Substitutions in a minibinder directed at ant replication protein A

The starting design was a 64-residue minibinder that laid two helices across the strands and loops of its target. That target was the 70 kDa DNA-binding subunit of replication protein A from ants (Formicidae), possibly a single domain of it. All structures and outcomes described here were computed, and none was confirmed by experiment.

Target sequence: MYNLTEGALEKIMRDIDVPNPVLQVLSYKKLPRNANKDGSGNDRFRLLISDGQKLNSFTMLSAQLNDLITKNILNDYAICEITKYFMSSVYNNGEYKRVMLILDMEVLVSGDQVGNKIGNPTNIEMKP

Starting design: SKEEYERLVKELEEAYDEFFKLVDELEEALEKGADKEAAKELAFKIYQLFERRDELEELIEKFQ

Computed backbone of the complex, before any changes:
Amino acid sequence: MYNLTEGALEKIMRDIDVPNPVLQVLSYKKLPRNANKDGSGNDRFRLLISDGQKLNSFTMLSAQLNDLITKNILNDYAICEITKYFMSSVYNNGEYKRVMLILDMEVLVSGDQVGNKIGNPTNIEMKP
Amino acid sequence: SKEEYERLVKELEEAYDEFFKLVDELEEALEKGADKEAAKELAFKIYQLFERRDELEELIEKFQ
Repeated sequence: MYNLTEGALEKIMRDIDVPNPVLQVLSYKKLPRNANKDGSGNDRFRLLISDGQKLNSFTMLSAQLNDLITKNILNDYAICEITKYFMSSVYNNGEYKRVMLILDMEVLVSGDQVGNKIGNPTNIEMKP
Repeated sequence: SKEEYERLVKELEEAYDEFFKLVDELEEALEKGADKEAAKELAFKIYQLFERRDELEELIEKFQ
């Protein structure tokens, strides 16, 4: 039985603080870098996260947490407690957009054990 | 044109480079206890670059 903090994403995107939300990381994608670069700097991963009701794909992982991915501790469908995050809203082209950065988290249940998407979450609509 | 394609690719690479740099700056600032306004300013710049990257990727895909 996995208890996600349902409604957390909608609150976070409205600038309402949700302490230590428990979310599912559905997948991640490594952001592309110039292949000719000398390899300096940190890789960045973009996460698709779910609270069981809503999804958000505009979330980045702190580089300090990259080891969770490279050591396969964080994997598809993992359930995580987000212990520190930053979120800021940005107004662009008549819409509010959200930039979220996960600064610290703990993997509670490996994605291998969860095995699937919890619920049927939909994208967050950010209309005034 | 080939020149426009190459220009767009170079601009995309520069946007990615700056994007990664600004995200590193935001992360460091937050770890050092930067105030909310400083972090919001960095977040705004990061979002602008992310949007520019999306625009450039769409333009480049149209050449393919």

On binder helix 1, Tyr16, Phe19 and Phe20 rested against the target loop spanning Leu31 to Arg33. Binder Asp24 and Glu27 formed salt bridges with target Arg44, while binder Leu26 and Leu30 covered a hydrophobic target patch of Phe86, Leu101 and Leu103. On helix 2, Ala39 and Ala43 faced target Phe86, and binder Phe44, Tyr47 and Phe50 lay along a target surface that included Val90, Val99, Phe58 and Arg46. Each design was built from and compared with the current lead, initially the starting design.

1. The design combining p.Leu30Ala and p.Ala43Phe scored level with the starting design and was not kept. Binder Ala30 still touched target Phe86 and Leu103. Binder Phe43 extended beyond target Phe86, the alanine's partner, to Met87, Ser88 and Val99. Added bulk at one site may have offset lost bulk at the other, but the effects were not separated.

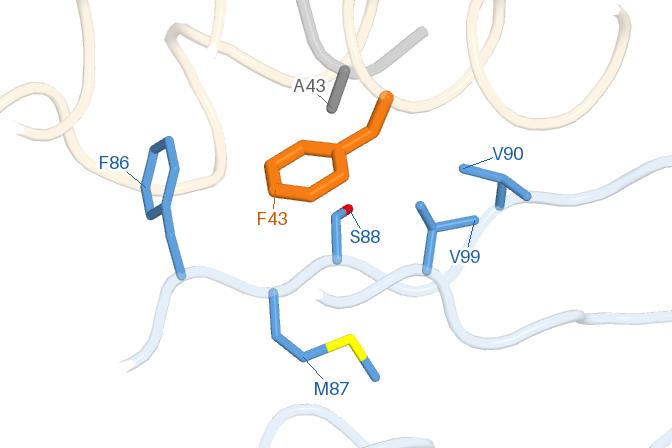
The p.Ala43Phe site beside target Phe86, Met87, Ser88 and Val99, with the old side chain gray, the new one orange and target residues blue. These views use one predicted model apiece and draw its polar contacts as dashes; the text follows the consensus of the predictions, so the two can differ.

2. Together, p.Leu30Trp and p.Phe50Lys were predicted to be tolerated without gain, leaving the lead unchanged. Binder Trp30 met target Phe86 and Leu103, as leucine had. Binder Lys50 retained target Phe58, lost Arg46 and lay near the like charge of target Lys127. A new salt bridge from binder Glu51 to target Lys97 may have compensated.

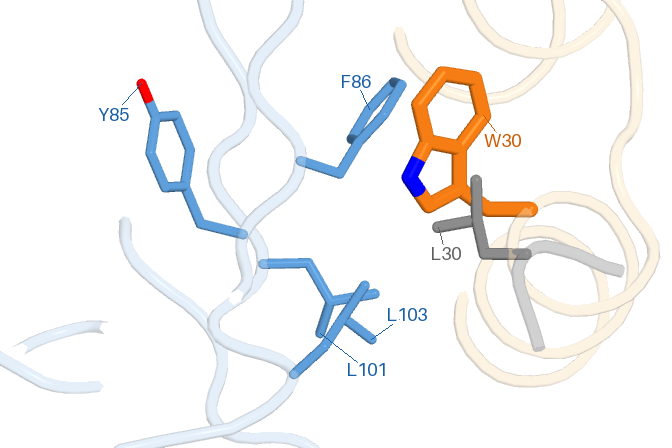
The p.Leu30Trp site with target Tyr85, Phe86, Leu101 and Leu103.

3. With p.Lys40Asp and p.Phe50Trp, the modelled interface improved, and this design became the current lead. Binder Lys40 had only grazed target Phe86 and Ser88, whereas Asp40 hydrogen-bonded to that serine. Binder Trp50 kept the contacts with target Arg46 and Phe58, and its larger ring also reached target Leu31. The new bond, the broader nonpolar contact or both could have been responsible.

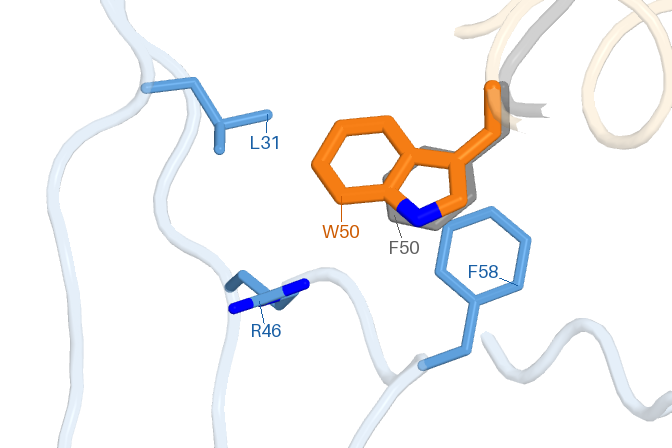
The p.Phe50Trp substitution beside target Leu31, Arg46 and Phe58.

4. The pair p.Asp17Trp and p.Val23Asp scored far below the current lead and was discarded. Binder Asp17 had formed a salt bridge with target Lys37, and binder Val23 had rested against target Arg44. The variant could not be placed reliably, so its contacts were unknown. Removing a charge pair and putting a carboxylate at a packing position were both plausible costs.

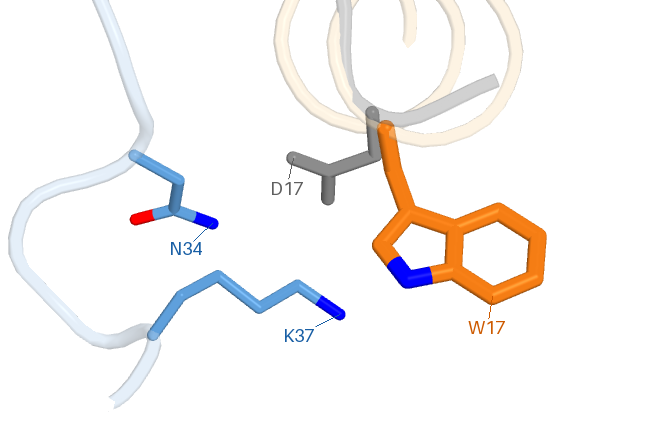
The p.Asp17Trp site near target Asn34 and Lys37, with the variant overlaid on the earlier design's pose.

5. The design carrying p.Phe20Tyr and p.Lys36Arg was predicted to bind more tightly and took over as the current lead. Binder Tyr20 preserved the ring's contacts with target Leu31, Arg33, Asp43 and Arg44 and added hydrogen bonds to the target backbone at Leu31 and Arg44. Binder Arg36 kept lysine's bond to the backbone of target Met87 and also lay against target Phe86. Nearby, binder Asp40 switched its bond from target Ser88 to the Ser89 backbone. A hydroxyl suits a ring lying beside exposed loop backbone, although neither substitution was tested alone.

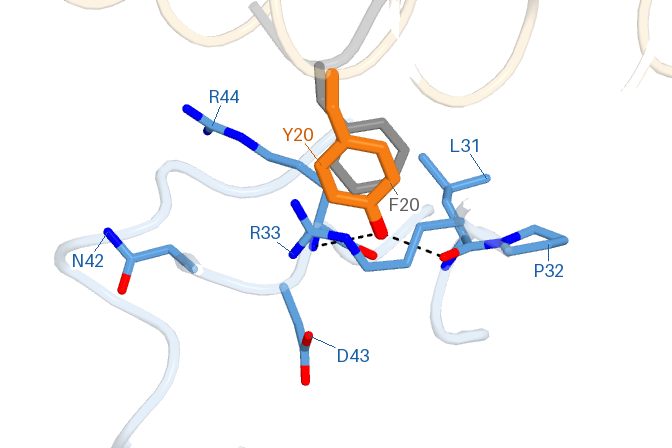
The p.Phe20Tyr site among target Leu31, Arg33, Asp43 and Arg44.

6. On its own, p.Phe44Val was computed to be roughly neutral and was not adopted. Binder Phe44 had spanned target Val90, Asn92 and Lys97, of which the shorter valine reached only Val90. Gains elsewhere, including binder Leu26 against target Leu101 and binder Ala43 against target Val99, may have balanced the loss.

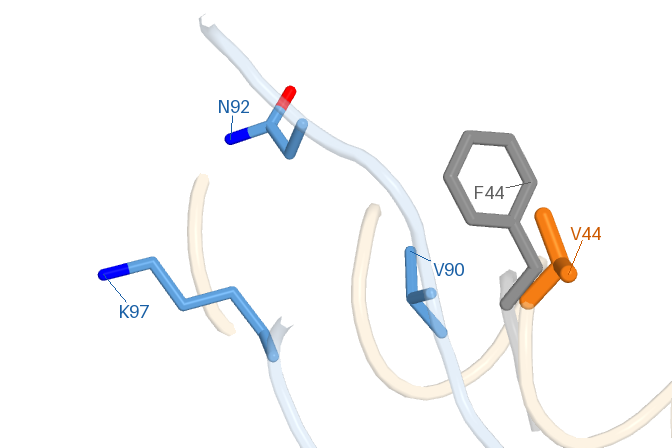
The p.Phe44Val site with target Val90, Asn92 and Lys97.

7. The single substitution p.Lys2Arg scored above the current lead and was carried forward. Neither lysine nor arginine at this binder position made a persistent contact with the target, so no direct interaction explained the gain. Elsewhere, binder Tyr16, Phe19 and Leu26 picked up target Leu31, Phe58 and Leu101, respectively, while other helix 1 contacts disappeared.

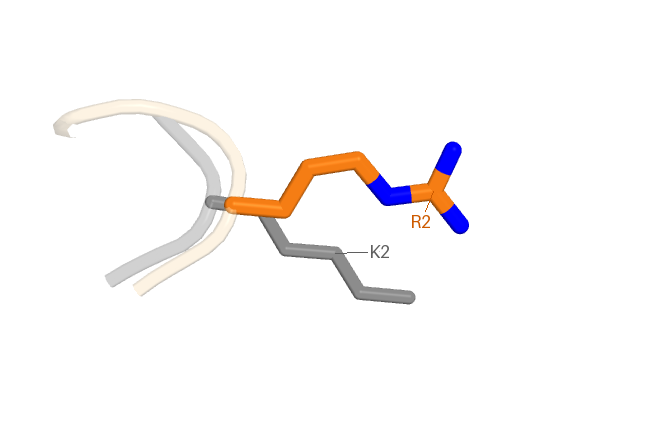
The p.Lys2Arg site, with the old binder overlaid on the new pose and no target residue near enough to draw.

8. When p.Asp40Gln was paired with p.Trp50Phe, the modelled interface deteriorated sharply, and both were dropped. Binder Gln40 only brushed target Ser88, giving up aspartate's hydrogen bond to the target Ser89 backbone and its contact with Val90. Binder Phe50 still met target Arg46 and Phe58 but fell short of Leu31. Either loss could have contributed.

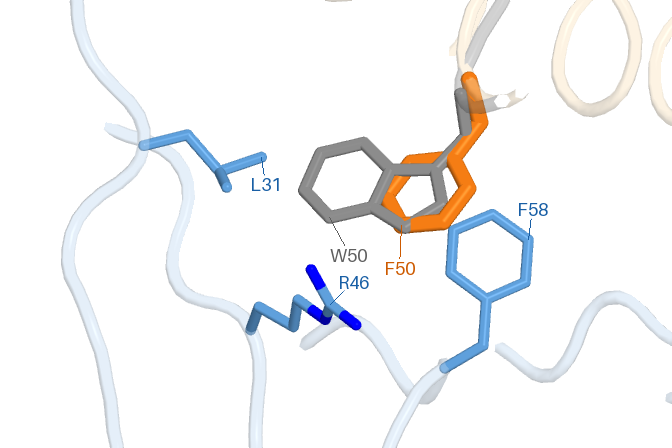
The p.Trp50Phe substitution beside target Leu31, Arg46 and Phe58.

9. Combining p.Leu30Ile with p.Tyr47His was computed to be unfavorable, so the current lead stood. Binder Ile30 held target Phe86 but lost Leu103. Binder His47 retained tyrosine's partners, target Phe58, Lys97 and Val99, and added Arg98. Its smaller, more polar ring may nonetheless have covered the nonpolar parts of that surface less well.

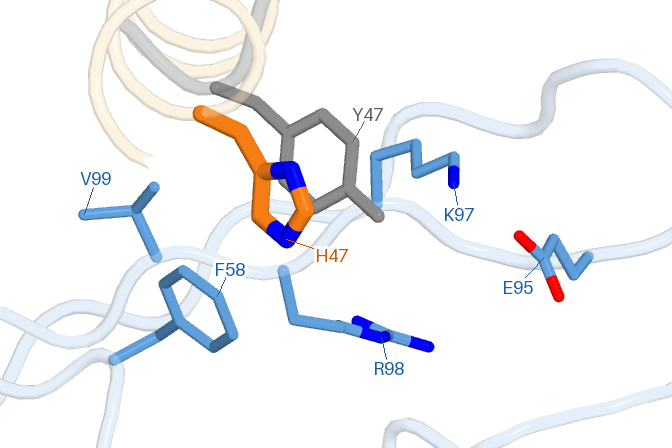
The p.Tyr47His site with target Phe58, Lys97, Arg98 and Val99.

10. The substitutions p.Asp17Ala and p.Val23Ala were predicted to be severely damaging and were rejected. Binder position 17 only skimmed the target before and after. Binder Ala23 stayed against target Arg44, hydrogen-bonded to it through the binder backbone and also touched target Met60. These local contacts did not explain the large decline, although binder Tyr16, Phe19 and Ala43 lost target Leu31, Phe58 and Val99, respectively.

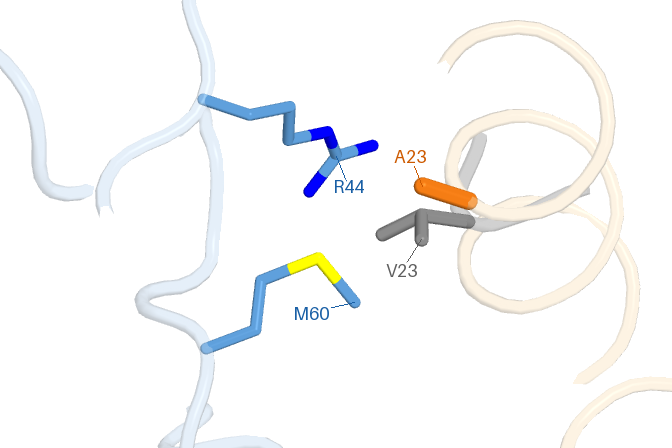
The p.Val23Ala site next to target Arg44 and Met60.

11. With p.Asp40Asn and p.Ala43Gln, the design was predicted to bind much more weakly and was set aside. Binder Asn40 bonded to target Ser88 in place of the Ser89 backbone and no longer met Val90. Binder Gln43 kept target Phe86 and Val99 and added a bond to the latter's backbone. Losing the aspartate, or fitting a long side chain where alanine had sufficed, may have outweighed that bond.

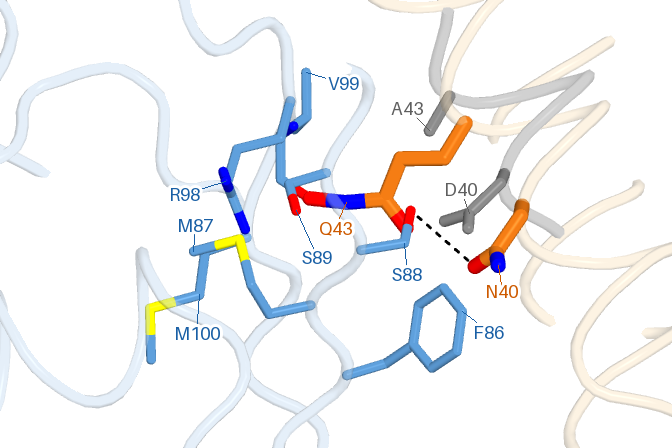
The p.Ala43Gln and p.Asp40Asn sites with target Phe86, Ser88, Ser89 and Val99.

12. Tested alone, p.Leu30Ile scored below the current lead and was not retained. Binder Ile30 again kept target Phe86 and lost Leu103, showing that this substitution could impose a cost without the histidine of design 9. Alanine and tryptophan had both preserved that contact in tolerated pairs, so isoleucine's branching near the backbone seemed a likelier cause than size.

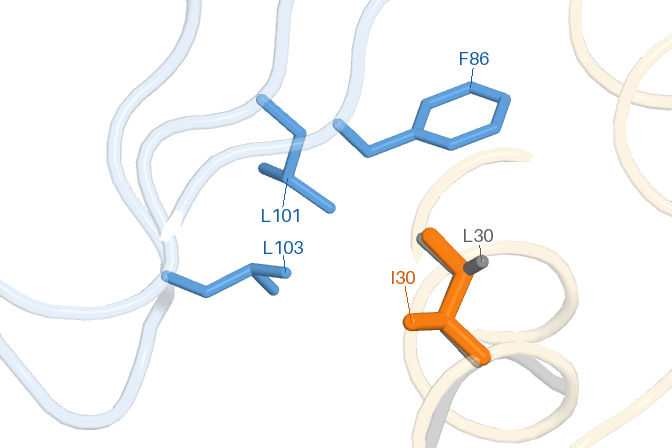
The p.Leu30Ile substitution beside target Phe86, Leu101 and Leu103.

13. The combination of p.Glu27His and p.Phe44Glu was computed to be strongly unfavorable and went no further. Binder His27 kept a hydrogen bond to target Ser62 but lost the salt bridge with target Arg44 and the bond to the Ala63 backbone. Binder Glu44 scarcely reached target Val90, where phenylalanine had also covered Asn92 and Lys97. The decline probably reflected the missing charge pair, the missing aromatic surface or both.

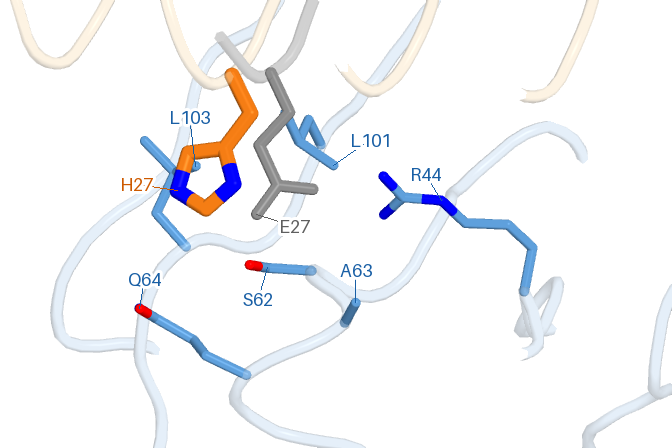
The p.Glu27His site with target Arg44, Ser62, Ala63 and Gln64.

14. After p.Val23Glu and p.Asp40Ser were introduced, the modelled interface deteriorated, and neither was kept. Binder Glu23 maintained contact with target Arg44, added Met60 and formed a salt bridge with target Arg46. Binder Ser40 bonded to target Ser88 but relinquished Ser89 and Val90, and binder Phe19 lost target Phe58 and Met60. The new salt bridge apparently did not repay these losses.

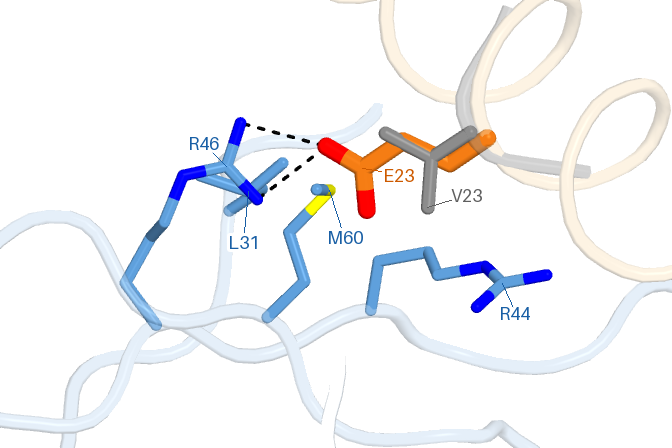
The p.Val23Glu site among target Leu31, Arg44, Arg46 and Met60.

15. Repeated on the lead that now carried Arg2, p.Phe44Val was predicted to weaken binding and was rejected. Binder Val44 again touched target Val90 without reaching Asn92 or Lys97, and binder Asp40 moved its bond from target Ser89 to Ser88. Design 6 had shown the same changes without a penalty, but the packing it gained elsewhere was already present in this lead, perhaps leaving nothing to compensate.

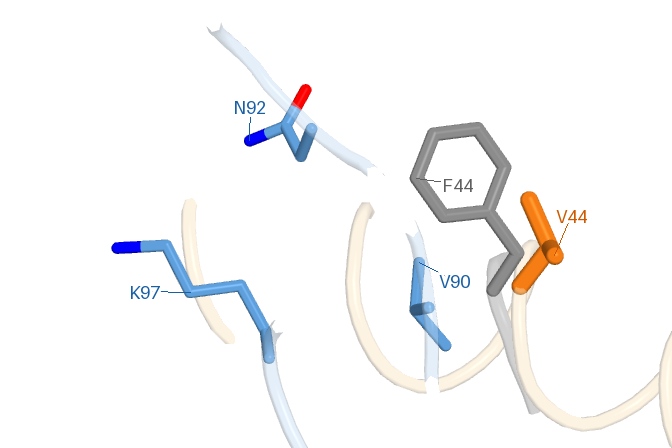
The p.Phe44Val substitution beside target Val90, Asn92 and Lys97.

16. The design with p.Ala43Ile and p.Tyr47Leu scored far below the current lead, which remained in place. Binder Ile43 added target Ser88 to the existing Phe86 and Val99 contacts. Binder Leu47 kept target Lys97 and Val99 but exchanged Phe58 for Val90. Binder Tyr16 and Tyr20 also lost their packing against target Leu31, suggesting that changes on helix 2 had altered the seating of helix 1.

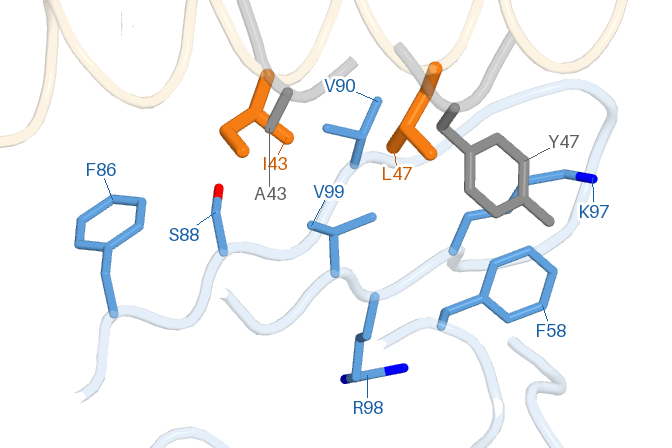
The p.Tyr47Leu and p.Ala43Ile sites with target Phe58, Phe86, Val90, Lys97 and Val99.

17. Jointly, p.Asp40Tyr and p.Phe44Tyr were predicted to be damaging and were discarded. Binder Tyr40 lay against target Phe86 and Ser88 without aspartate's bond to Ser89, and binder Tyr44 retained only target Val90. Binder Arg36 also lost its bond to the target Met87 backbone. The added bulk seemed a poor replacement for these backbone hydrogen bonds.

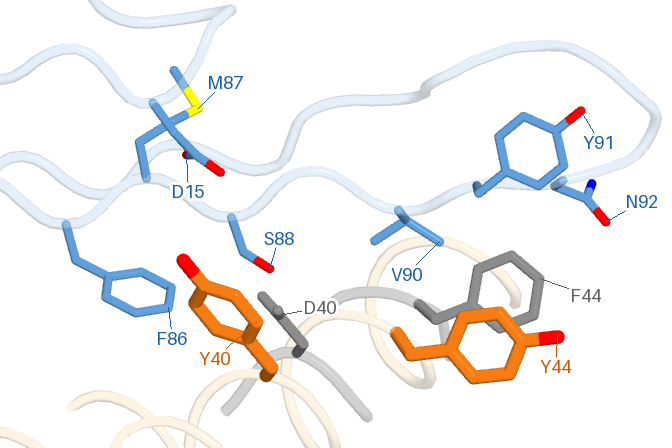
The p.Asp40Tyr and p.Phe44Tyr sites near target Phe86, Met87, Ser88, Val90 and Asn92.

18. Enlarging a ring through p.Tyr16Trp was computed to be unfavorable, and tyrosine was retained. Binder Trp16 met the same target residues, Leu31 and Pro32, so its own contacts offered no explanation. Neighboring binder Tyr20 lost its packing against target Leu31 and traded a target backbone bond at Arg44 for one at Pro32, possibly because the larger ring displaced it.

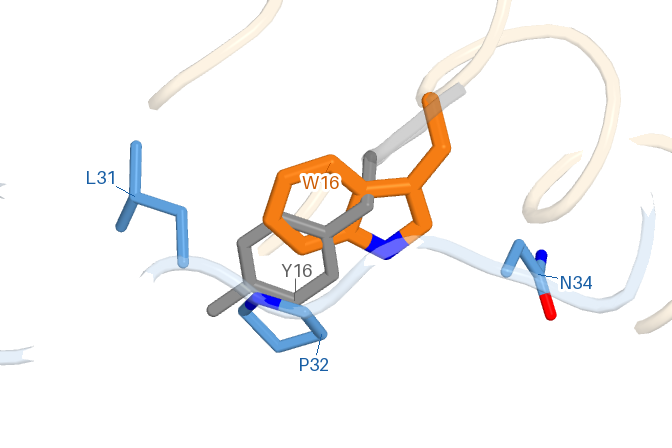
The p.Tyr16Trp site with target Leu31, Pro32 and Asn34.

19. The design bearing p.Arg53Gln was predicted to bind more weakly and was not adopted. Neither side chain at binder position 53 engaged the target consistently, leaving the result without a direct explanation. Among scattered gains and losses, binder Phe19 left target Phe58 and binder Leu26 left target Leu101.

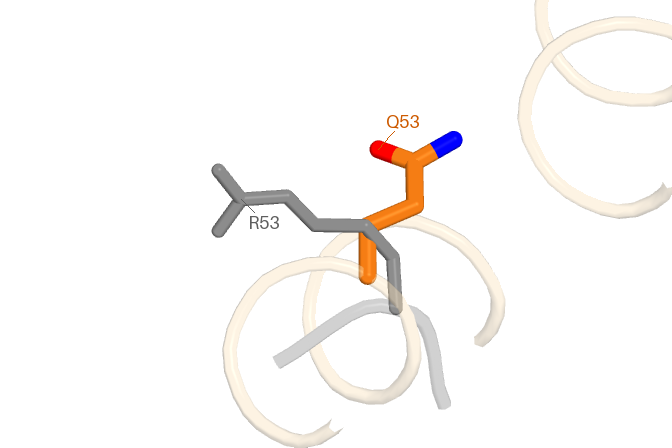
The p.Arg53Gln site, with no target residue close enough to be shown.

Design 7 was the best overall. It carried p.Lys2Arg, p.Phe20Tyr, p.Lys36Arg, p.Lys40Asp and p.Phe50Trp, scored far above the starting design and had a confidently predicted interface.

Final design: SREEYERLVKELEEAYDEFYKLVDELEEALEKGADREAADELAFKIYQLWERRDELEELIEKFQ

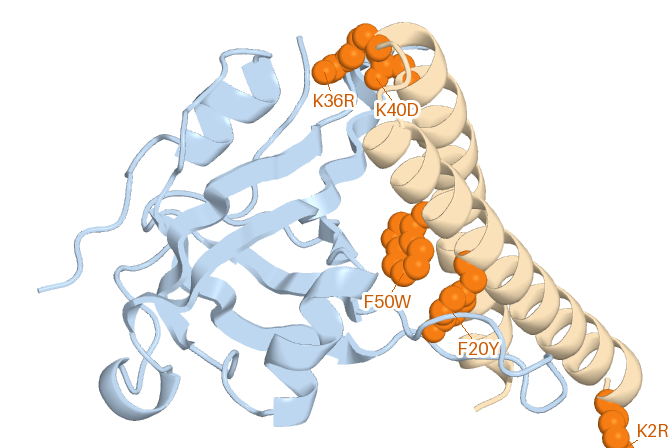
The whole final complex, with the target pale blue, the binder pale orange and side chains that differ from the start shown as orange spheres.

On binder helix 1, the predictions favored aromatic residues at positions 16, 19 and 20 around target Leu31, with Tyr20 also bonding to the loop backbone. The best design presented Val23 and the acidic Asp24 and Glu27 to target Arg44, and leucines at positions 26 and 30 to the hydrophobic patch around target Phe86. On helix 2, the predictions favored Arg36 and Asp40 as partners for the target backbone at Met87 and Ser89. Small binder Ala39 and Ala43 sufficed against target Phe86, while the large rings of binder Phe44, Tyr47 and Trp50 covered the surface from target Val90 to Phe58 and Leu31. Arginine was also preferred at binder positions 2 and 53, for reasons the contacts did not reveal.

Among single binder substitutions, the predictions disfavored Trp16, Ile30, Gln53 and, in one of two backgrounds, Val44. Every design that replaced binder Val23, Glu27, Asp40 or Tyr47 also scored lower, although each carried a second substitution that may have shared the cost. Overall, the predictions favored keeping acidic side chains beside target Arg44, hydrogen bonds to the target backbone and broad aromatic coverage, and they gave little support to trading these for a new contact elsewhere.